A binder for this site on a HIRAN domain-containing protein from Bacteroidales had a mixed surface to deal with. Leucines and a proline lay among glutamates, lysines and an arginine, and covering nonpolar groups in such a setting risks stripping water from the charges beside them. None of the binders described here was ever made or assayed, so all structures and outcomes are computed.

The target sequence was: MGKFYKEFALKKVLECEGLEFLKNVKVGTEVYLKNDLDNKKFKGLTNQVGITKEEGKGNVIGVIPEEEGRLIKDILDMGWNKLFKAVISQNDSTKPLENRFKVAVYIKQK

The starting design, a 65-residue minibinder, was: GMEELEAEAEELREDIRFYRMLIEEYRGYGDKARPTIRLFQRRLRRVQRRLRRVLAAMEEEEEAQ

Backbone model:
């Protein structure tokens, strides 16, 4: 499905409203990158890449850490939304919510 | 249709169980967990309200038949 780029911890899941989706999410479930987070809802997070459960919709379920997501954010800011594919890569019920979920990002071919 | 409403109701019941489990787990962490428990309680109430609306819609569909 493309070339693996990097895996990221999914952060700020409590600040976002995605736990209902995430609670039983299977590894491999497709998720989507979002670079234009609403300042009023996501104070302090607008420089981070958000993750949504549906393409083109603003229901953010968490964010990629700012330092690690900088390249992705730059590319998304240039309008290249179709370059990436993202999937849930960890749902580990033995970990606290802050560290339970991860997202793997791939670079699509063509 | 009735099948979509039944599926939504079941998802909402799973969300209710999930938030109740989180509330119980976080009660064990002491006073520091109080704001997080209040967050889960607000979300639980929101899901319960949505479930009541779905169940009411199912009753309306049954009465129309």
């Amino acid at each position: 499905m493309g070339k693996f780029y990097k895996e990221f911890a999914l952060k700020k899941v409590l600040e976002c409203e995605g736990l209902e989706f995430l609670k039983n999410v299977k590894v491999g479930t497709e998720v989507y990158l979002k670079n234009d987070l609403d300042n009023k809802k996501f104070k302090g997070l607008t420089n981070q890449v958000g993750i949504t459960k549906e393409e083109g919709k603003g229901n953010v379920i968490g964010v990629i850490p700012e330092e690690e997501g900088r390249l992705i954010k730059d590319i998304l800011d240039m309008g290249w939304n179709k370059l990436f594919k993202a999937v849930i890569s960890q749902n580990d019920s033995t970990k606290p919510l802050e560290n339970r979920f991860k997202v793997a990002v791939y670079i699509k071919q063509k | 249709g009735m099948e979509e409403l039944e599926a939504e109701a079941e998802e909402l019941r799973e969300d209710i169980r999930f938030y109740r489990m989180l509330i119980e787990e976080y009660r064990g962490y002491g006073d520091k967990a109080r704001p997080t428990i209040r967050l889960f309680q607000r979300r639980l109430r929101r899901v319960q309200r949505r479930l009541r609306r779905v169940l009411a819609a199912m009753e309306e569909e049954e009465e129309a038949q």

On the binder's first helix, D15 formed a salt bridge with target K23, F18 lay against target L19 and K23, Y19 hydrogen-bonded to target E20, and L22 touched target L97. On its second helix, T36 and F40 covered target L14, R43 hydrogen-bonded to the target backbone, and R46 paired with target E17 and E20. Each trial made changes to the incumbent, the best binder up to that point.

Trial 1, D15->Y + F18->Y + F40->L, was predicted to weaken binding, and the starting design stayed. The variant could not be placed reliably on the target, so its new contacts were unknown. It had given up the carboxylate that paired with target K23, added a hydroxyl to the ring beside target L19, and shrunk a side chain covering target L14. Any of these could have contributed.

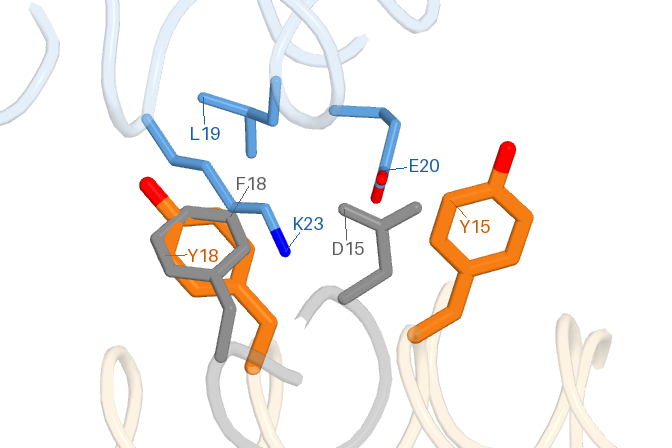
F18->Y and D15->Y near target L19, E20 and K23, with old side chains in gray, new ones in orange and target residues in blue. Throughout, dashed lines are the polar contacts of just the one model drawn; the text counts only contacts that most of the models share.

In trial 2, F18->W + Y19->F greatly improved predicted binding and gave a new incumbent. The tryptophan kept the contacts with target L19 and K23 and extended to target E20, L22 and L97. Binder F19 lost the hydrogen bond to target E20 but lay against both that residue and target L19. Elsewhere, binder E11 gained a salt bridge to target K23, while binder Y26 met target P96 and hydrogen-bonded to the backbone of target L97. Broader nonpolar coverage was a plausible cause, though the credit belonged to the pair.

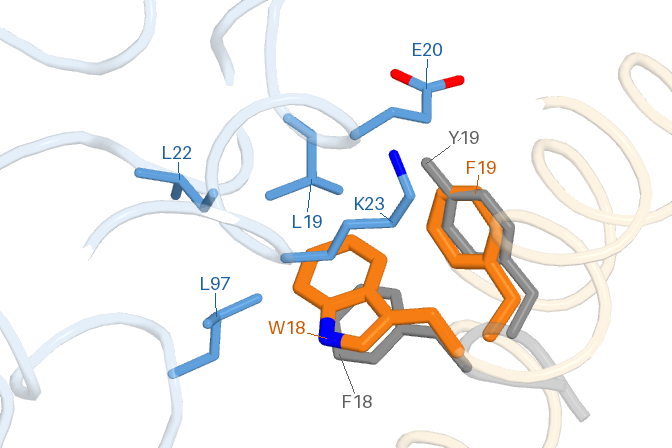
F18->W and Y19->F with target L19, E20, L22, K23 and L97.

With E11->D + L39->I in trial 3, predicted binding was essentially unchanged, and neither change was kept. The shorter acid still reached target K23, while the isoleucine only grazed target L14, against which the leucine had rested. The salt bridge apparently tolerated either side chain length.

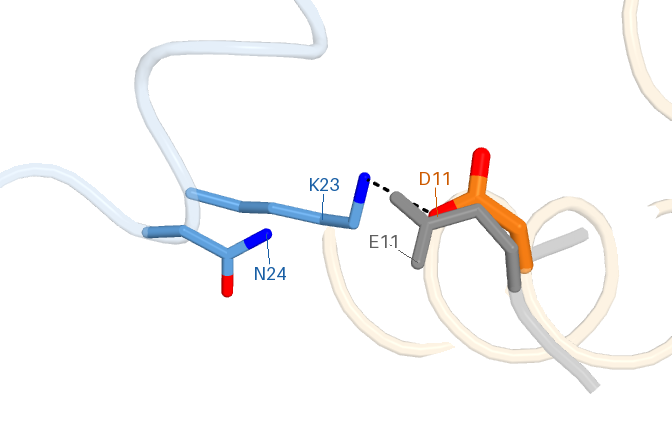
E11->D beside target K23 and N24.

Trial 4 made E25->K + Y29->F, which was expected to hurt badly. In the incumbent, E25 paired with target R100 and Y29 rested on target P96, but no trustworthy complex emerged for the variant. Lysine would put a positive charge opposite the arginine, a likelier problem than removing a hydroxyl from a ring, although the two changes were not separated.

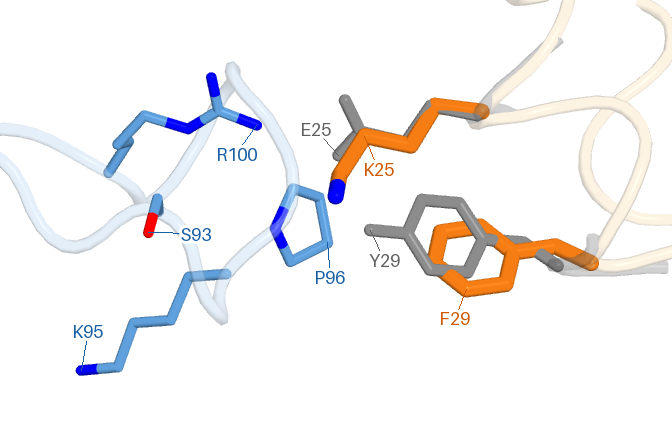
E25->K and Y29->F, overlaid on the incumbent's pose, with target S93, K95, P96 and R100.

E11->D + F40->L, in trial 5, was predicted to strengthen binding, and both changes were carried forward. Binder D11 retained the salt bridge to target K23, which binder E14 now touched as well. Binder F40 had contacted target L14, L19 and L97, whereas the leucine met only L14, and binder W18 lost touch with target L97. These mostly shrinking contacts did not explain the gain. The neutral result of trial 3 pointed toward the leucine, without isolating it.

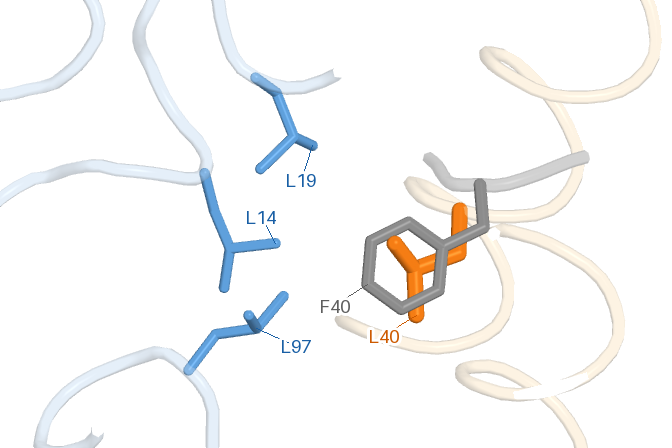
F40->L with target L14, L19 and L97.

Trial 6, G1->S + D15->S + L40->F, underperformed severely in silico. Its placement on the target was uncertain. Binder G1 had made no lasting contact, but D15 had lain against target E20 and K23 and paired with the lysine's charge, which neutral serine cannot do. The bulkier ring also returned to the position facing target L14, so either interface change could have been responsible.

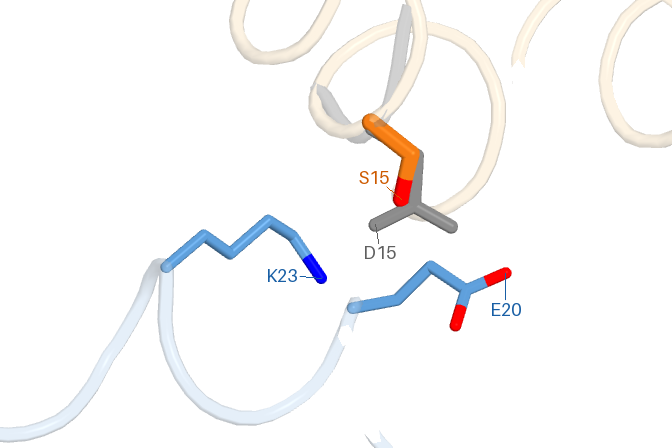
D15->S, superimposed on the incumbent's pose, near target E20 and K23.

In trial 7, D11->L + W18->Y sharply reduced predicted binding. No dependable bound arrangement was found. Leucine removed a charge partner of target K23, and tyrosine offered a smaller ring than the indole that had spanned target L19, E20, L22 and K23. Both changes probably loosened the hold on the same target helix.

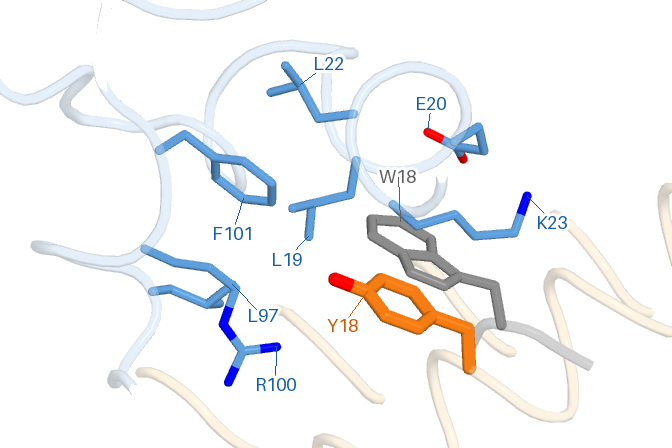
W18->Y among target L19, E20, L22, K23, L97 and R100.

Trial 8 combined E14->Q + M21->A + V47->S and was predicted to be helpful, so this variant became the incumbent. Binder Q14 lay against target K23 as the glutamate had. Binder position 21 stayed out of steady contact, and position 47 still only brushed target E20. A hydrogen bond appeared between binder T36 and target E98, perhaps through a small shift in the fit, but the changed residues' own contacts offered no explanation.

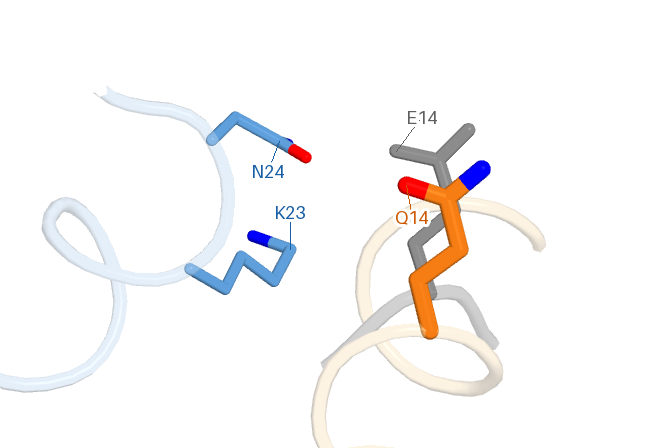
E14->Q next to target K23 and N24.

The changes of trial 9, E25->W + L40->V, were expected to hurt and were dropped. Tryptophan traded the salt bridge with target R100 for contact with target K95 and P96, while valine still touched target L14. Farther away, binder W18 slipped off target E20 and L22, and binder Y26 lost its hydrogen bond to target E98. The new local packing seemed to come at the expense of the wider fit.

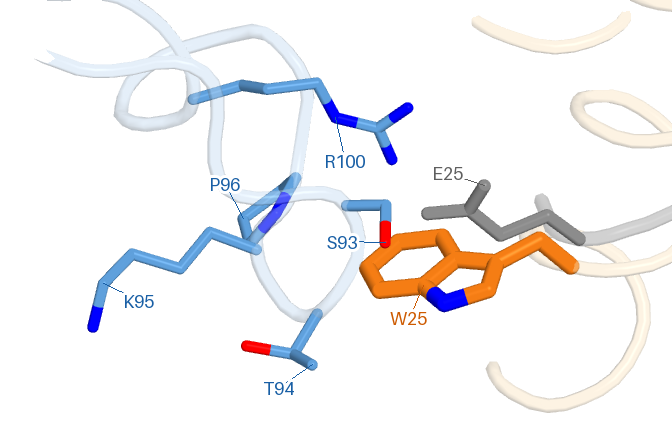
E25->W with target S93, T94, K95, P96 and R100.

Trial 10, D11->P + L40->Y + R43->L, was predicted to be very harmful, and it yielded no credible complex. Binder R43 had hydrogen-bonded to the backbone of target C16 and E17, lain along target L19 and paired with target E20. Leucine could supply none of that polar chemistry. In addition, proline removed an acid facing target K23 and may have distorted the first helix, while tyrosine added bulk near target L14.

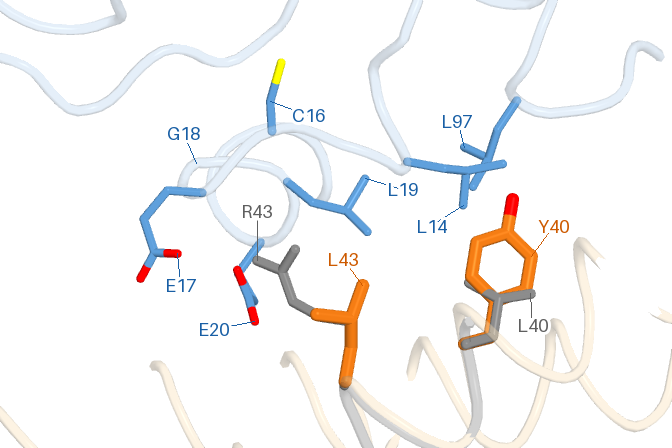
R43->L and L40->Y, overlaid on the incumbent's pose, with target L14, C16, E17, L19, E20 and L97.

After D15->T + L40->F in trial 11, predicted binding was greatly reduced. The variant found no well-defined position on the target. Threonine could not maintain the salt bridge to target K23, and its branched side chain is a modest helix former. As in trial 6, however, the phenylalanine facing target L14 could have shared the blame.

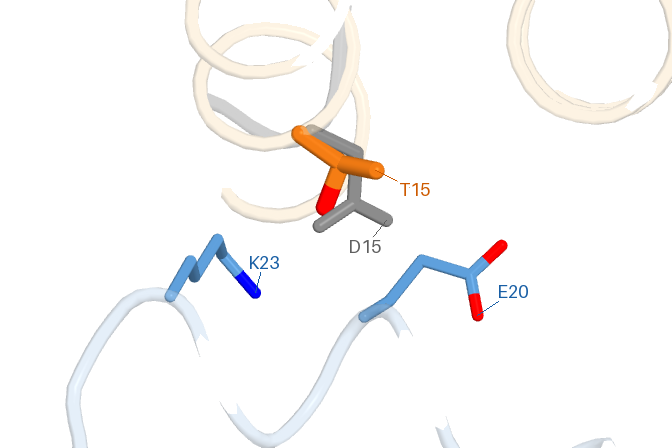
D15->T, laid onto the incumbent's pose, beside target E20 and K23.

Trial 12 introduced D11->N + D15->R + E25->G and was predicted to weaken binding drastically. Only the old contacts could be read with confidence: both aspartates had paired with target K23, and the glutamate with target R100. Removing these acids while setting an arginine near the lysine probably spoiled the charge match along the first helix.

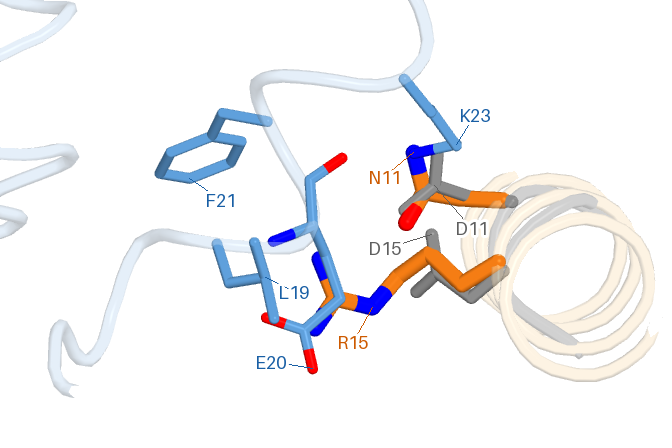
D15->R and D11->N, superimposed on the incumbent's pose, with target L19, E20, F21 and K23.

In trial 13, D15->L + R50->M underperformed by a wide margin in silico, leaving the bound geometry unresolved. Binder R50 had only skimmed target E17, so suspicion fell mainly on position 15. Leucine resembles aspartate in shape and suits a helix, but has no charge to offer target K23, which suggested that filling the space was insufficient.

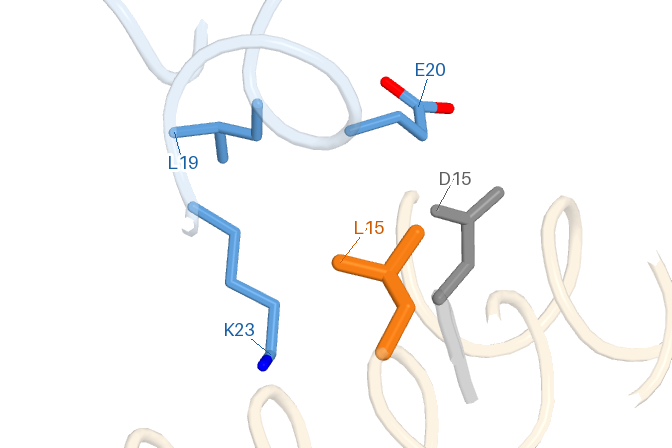
D15->L near target L19, E20 and K23.

W18->Y + K32->A, in trial 14, was expected to hurt greatly. Tyrosine retained contact with target L19 and K23 and hydrogen-bonded to target R100, but lacked the indole's reach to target E20, L22 and L97. Binder T36 lost its contacts with target L14 and E98, binder R43 shifted a backbone hydrogen bond from target C16 to L14, and binder Q14 gained one to target N24. Since binder position 32 had no steady contact before or after, the smaller ring was the likelier cause, with new hydrogen bonds apparently unable to repay the lost packing.

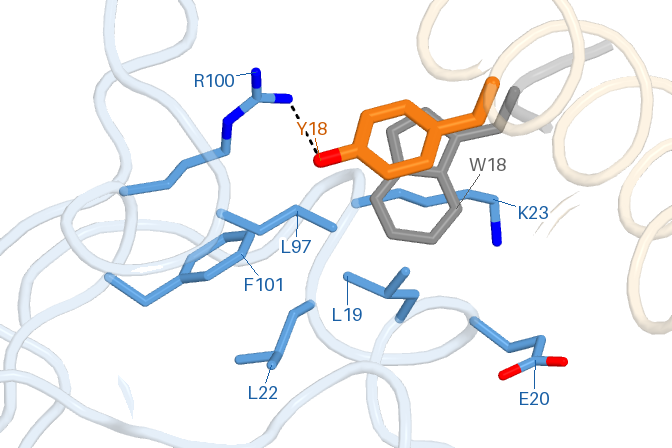
W18->Y with target L19, E20, L22, K23, L97 and R100.

Trial 15, D15->S + R34->A + L40->F, was predicted to be highly harmful. The variant could not be positioned with any certainty. Binder R34 had not engaged the target steadily, and the other two changes repeated those of trial 6, removing an acid from target K23 and restoring the ring near target L14. The repeat strengthened the case against that pair without separating its members.

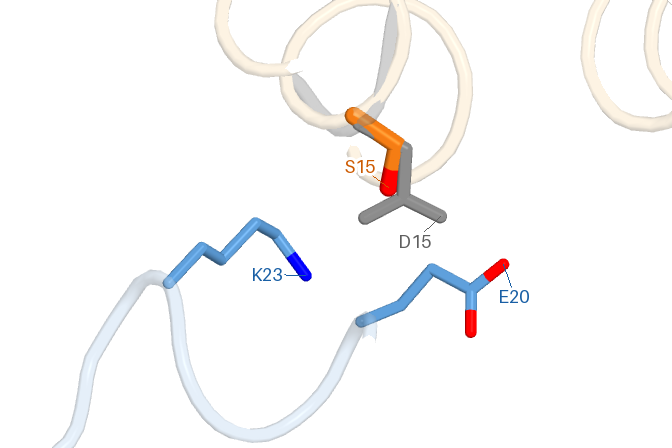
D15->S, overlaid on the incumbent's pose, with target E20 and K23.

In trial 16, E6->A + R34->A was predicted to be harmless but brought no clear gain, so the incumbent stayed. Neither position had a lasting target contact before or after, and the hydrogen bond from binder T36 to target E98 disappeared at no evident cost. This made R34->A an unlikely culprit in trial 15, and cast doubt on that hydrogen bond as the reason for the gain in trial 8.

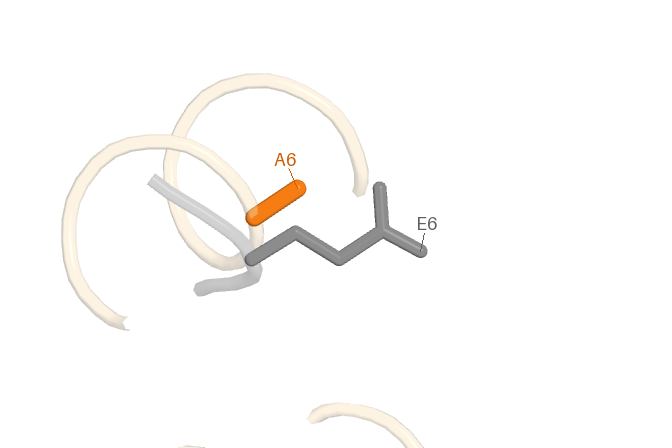
E6->A, with no target residue near enough to be drawn.

Trial 17 paired W18->Y + L22->M, and predicted binding was much reduced. The tyrosine again hydrogen-bonded to target R100 while giving up target E20, L22 and L97. Methionine kept the old leucine's contact with target L97 and added target L19. Meanwhile binder Q14 left target K23, binder Y29 left target P96, and binder Y26 lost its hydrogen bond to target E98. A longer, flexible neighbor seemed unable to make up for the missing indole.

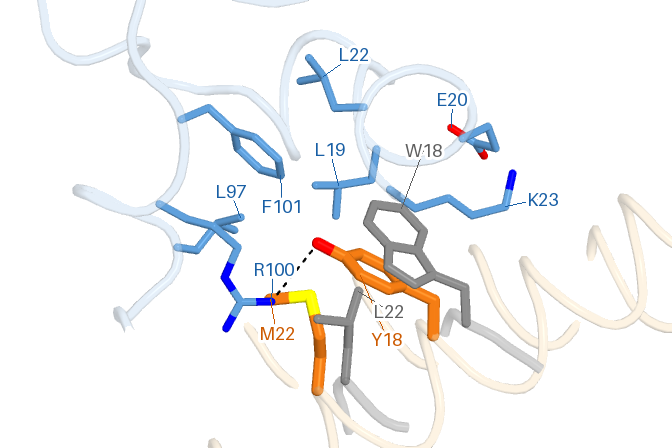
W18->Y and L22->M among target L19, E20, L22, K23, L97 and R100.

F19->Y + R46->G, in trial 18, was predicted to weaken binding severely, and no reliable complex resulted. The restored hydroxyl altered a ring that had rested on target L19 and E20. Glycine removed the salt bridges to target E17 and E20 and may have destabilized the second helix. Losing the arginine was the larger chemical change, but its share of the effect was unknown.

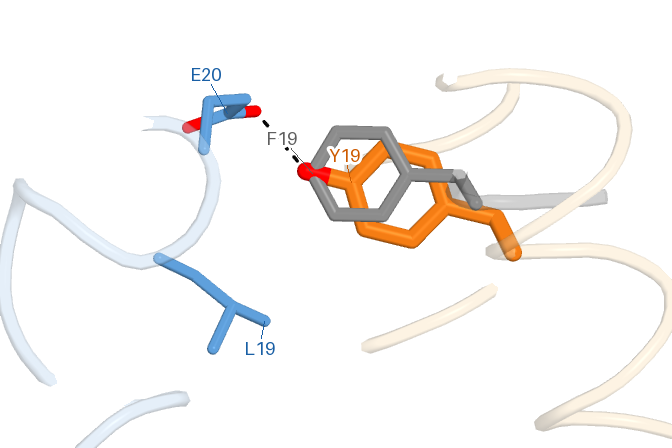
F19->Y beside target L19 and E20.

The best design overall was the incumbent from trial 8, which carried E11->D + E14->Q + F18->W + Y19->F + M21->A + F40->L + V47->S. It far outperformed the starting design in silico, and its interface was predicted with confidence.

Its sequence was: GMEELEAEAEDLRQDIRWFRALIEEYRGYGDKARPTIRLLQRRLRRSQRRLRRVLAAMEEEEEAQ

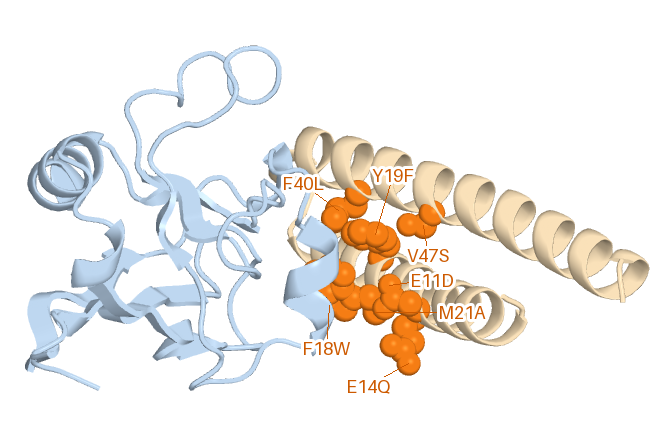
The final complex, with the target in pale blue, the binder in pale orange and side chains that differ from the start as orange spheres.

The predictions favored a broad aromatic center on the binder's first helix, with W18 spanning target L19, E20, L22, K23 and L97, and F19 alongside it. Binder L22, Y26 and Y29 extended the nonpolar cover over target P96 and L97. At binder position 40, facing target L14, leucine appeared preferable to a ring or to valine, although that position never changed alone.

Around this center, the predictions favored complementary charges: acids at binder positions 11 and 15 for target K23, an acid at 25 for target R100, and arginines at 43 and 46 for target E17, E20 and the nearby backbone. Binder positions 6 and 34, outside the interface, tolerated alanine. Every variant that removed one of the charge partners or put tyrosine at position 18 had reduced predicted binding. Those changes always came with others, but they were the clearest ones to avoid.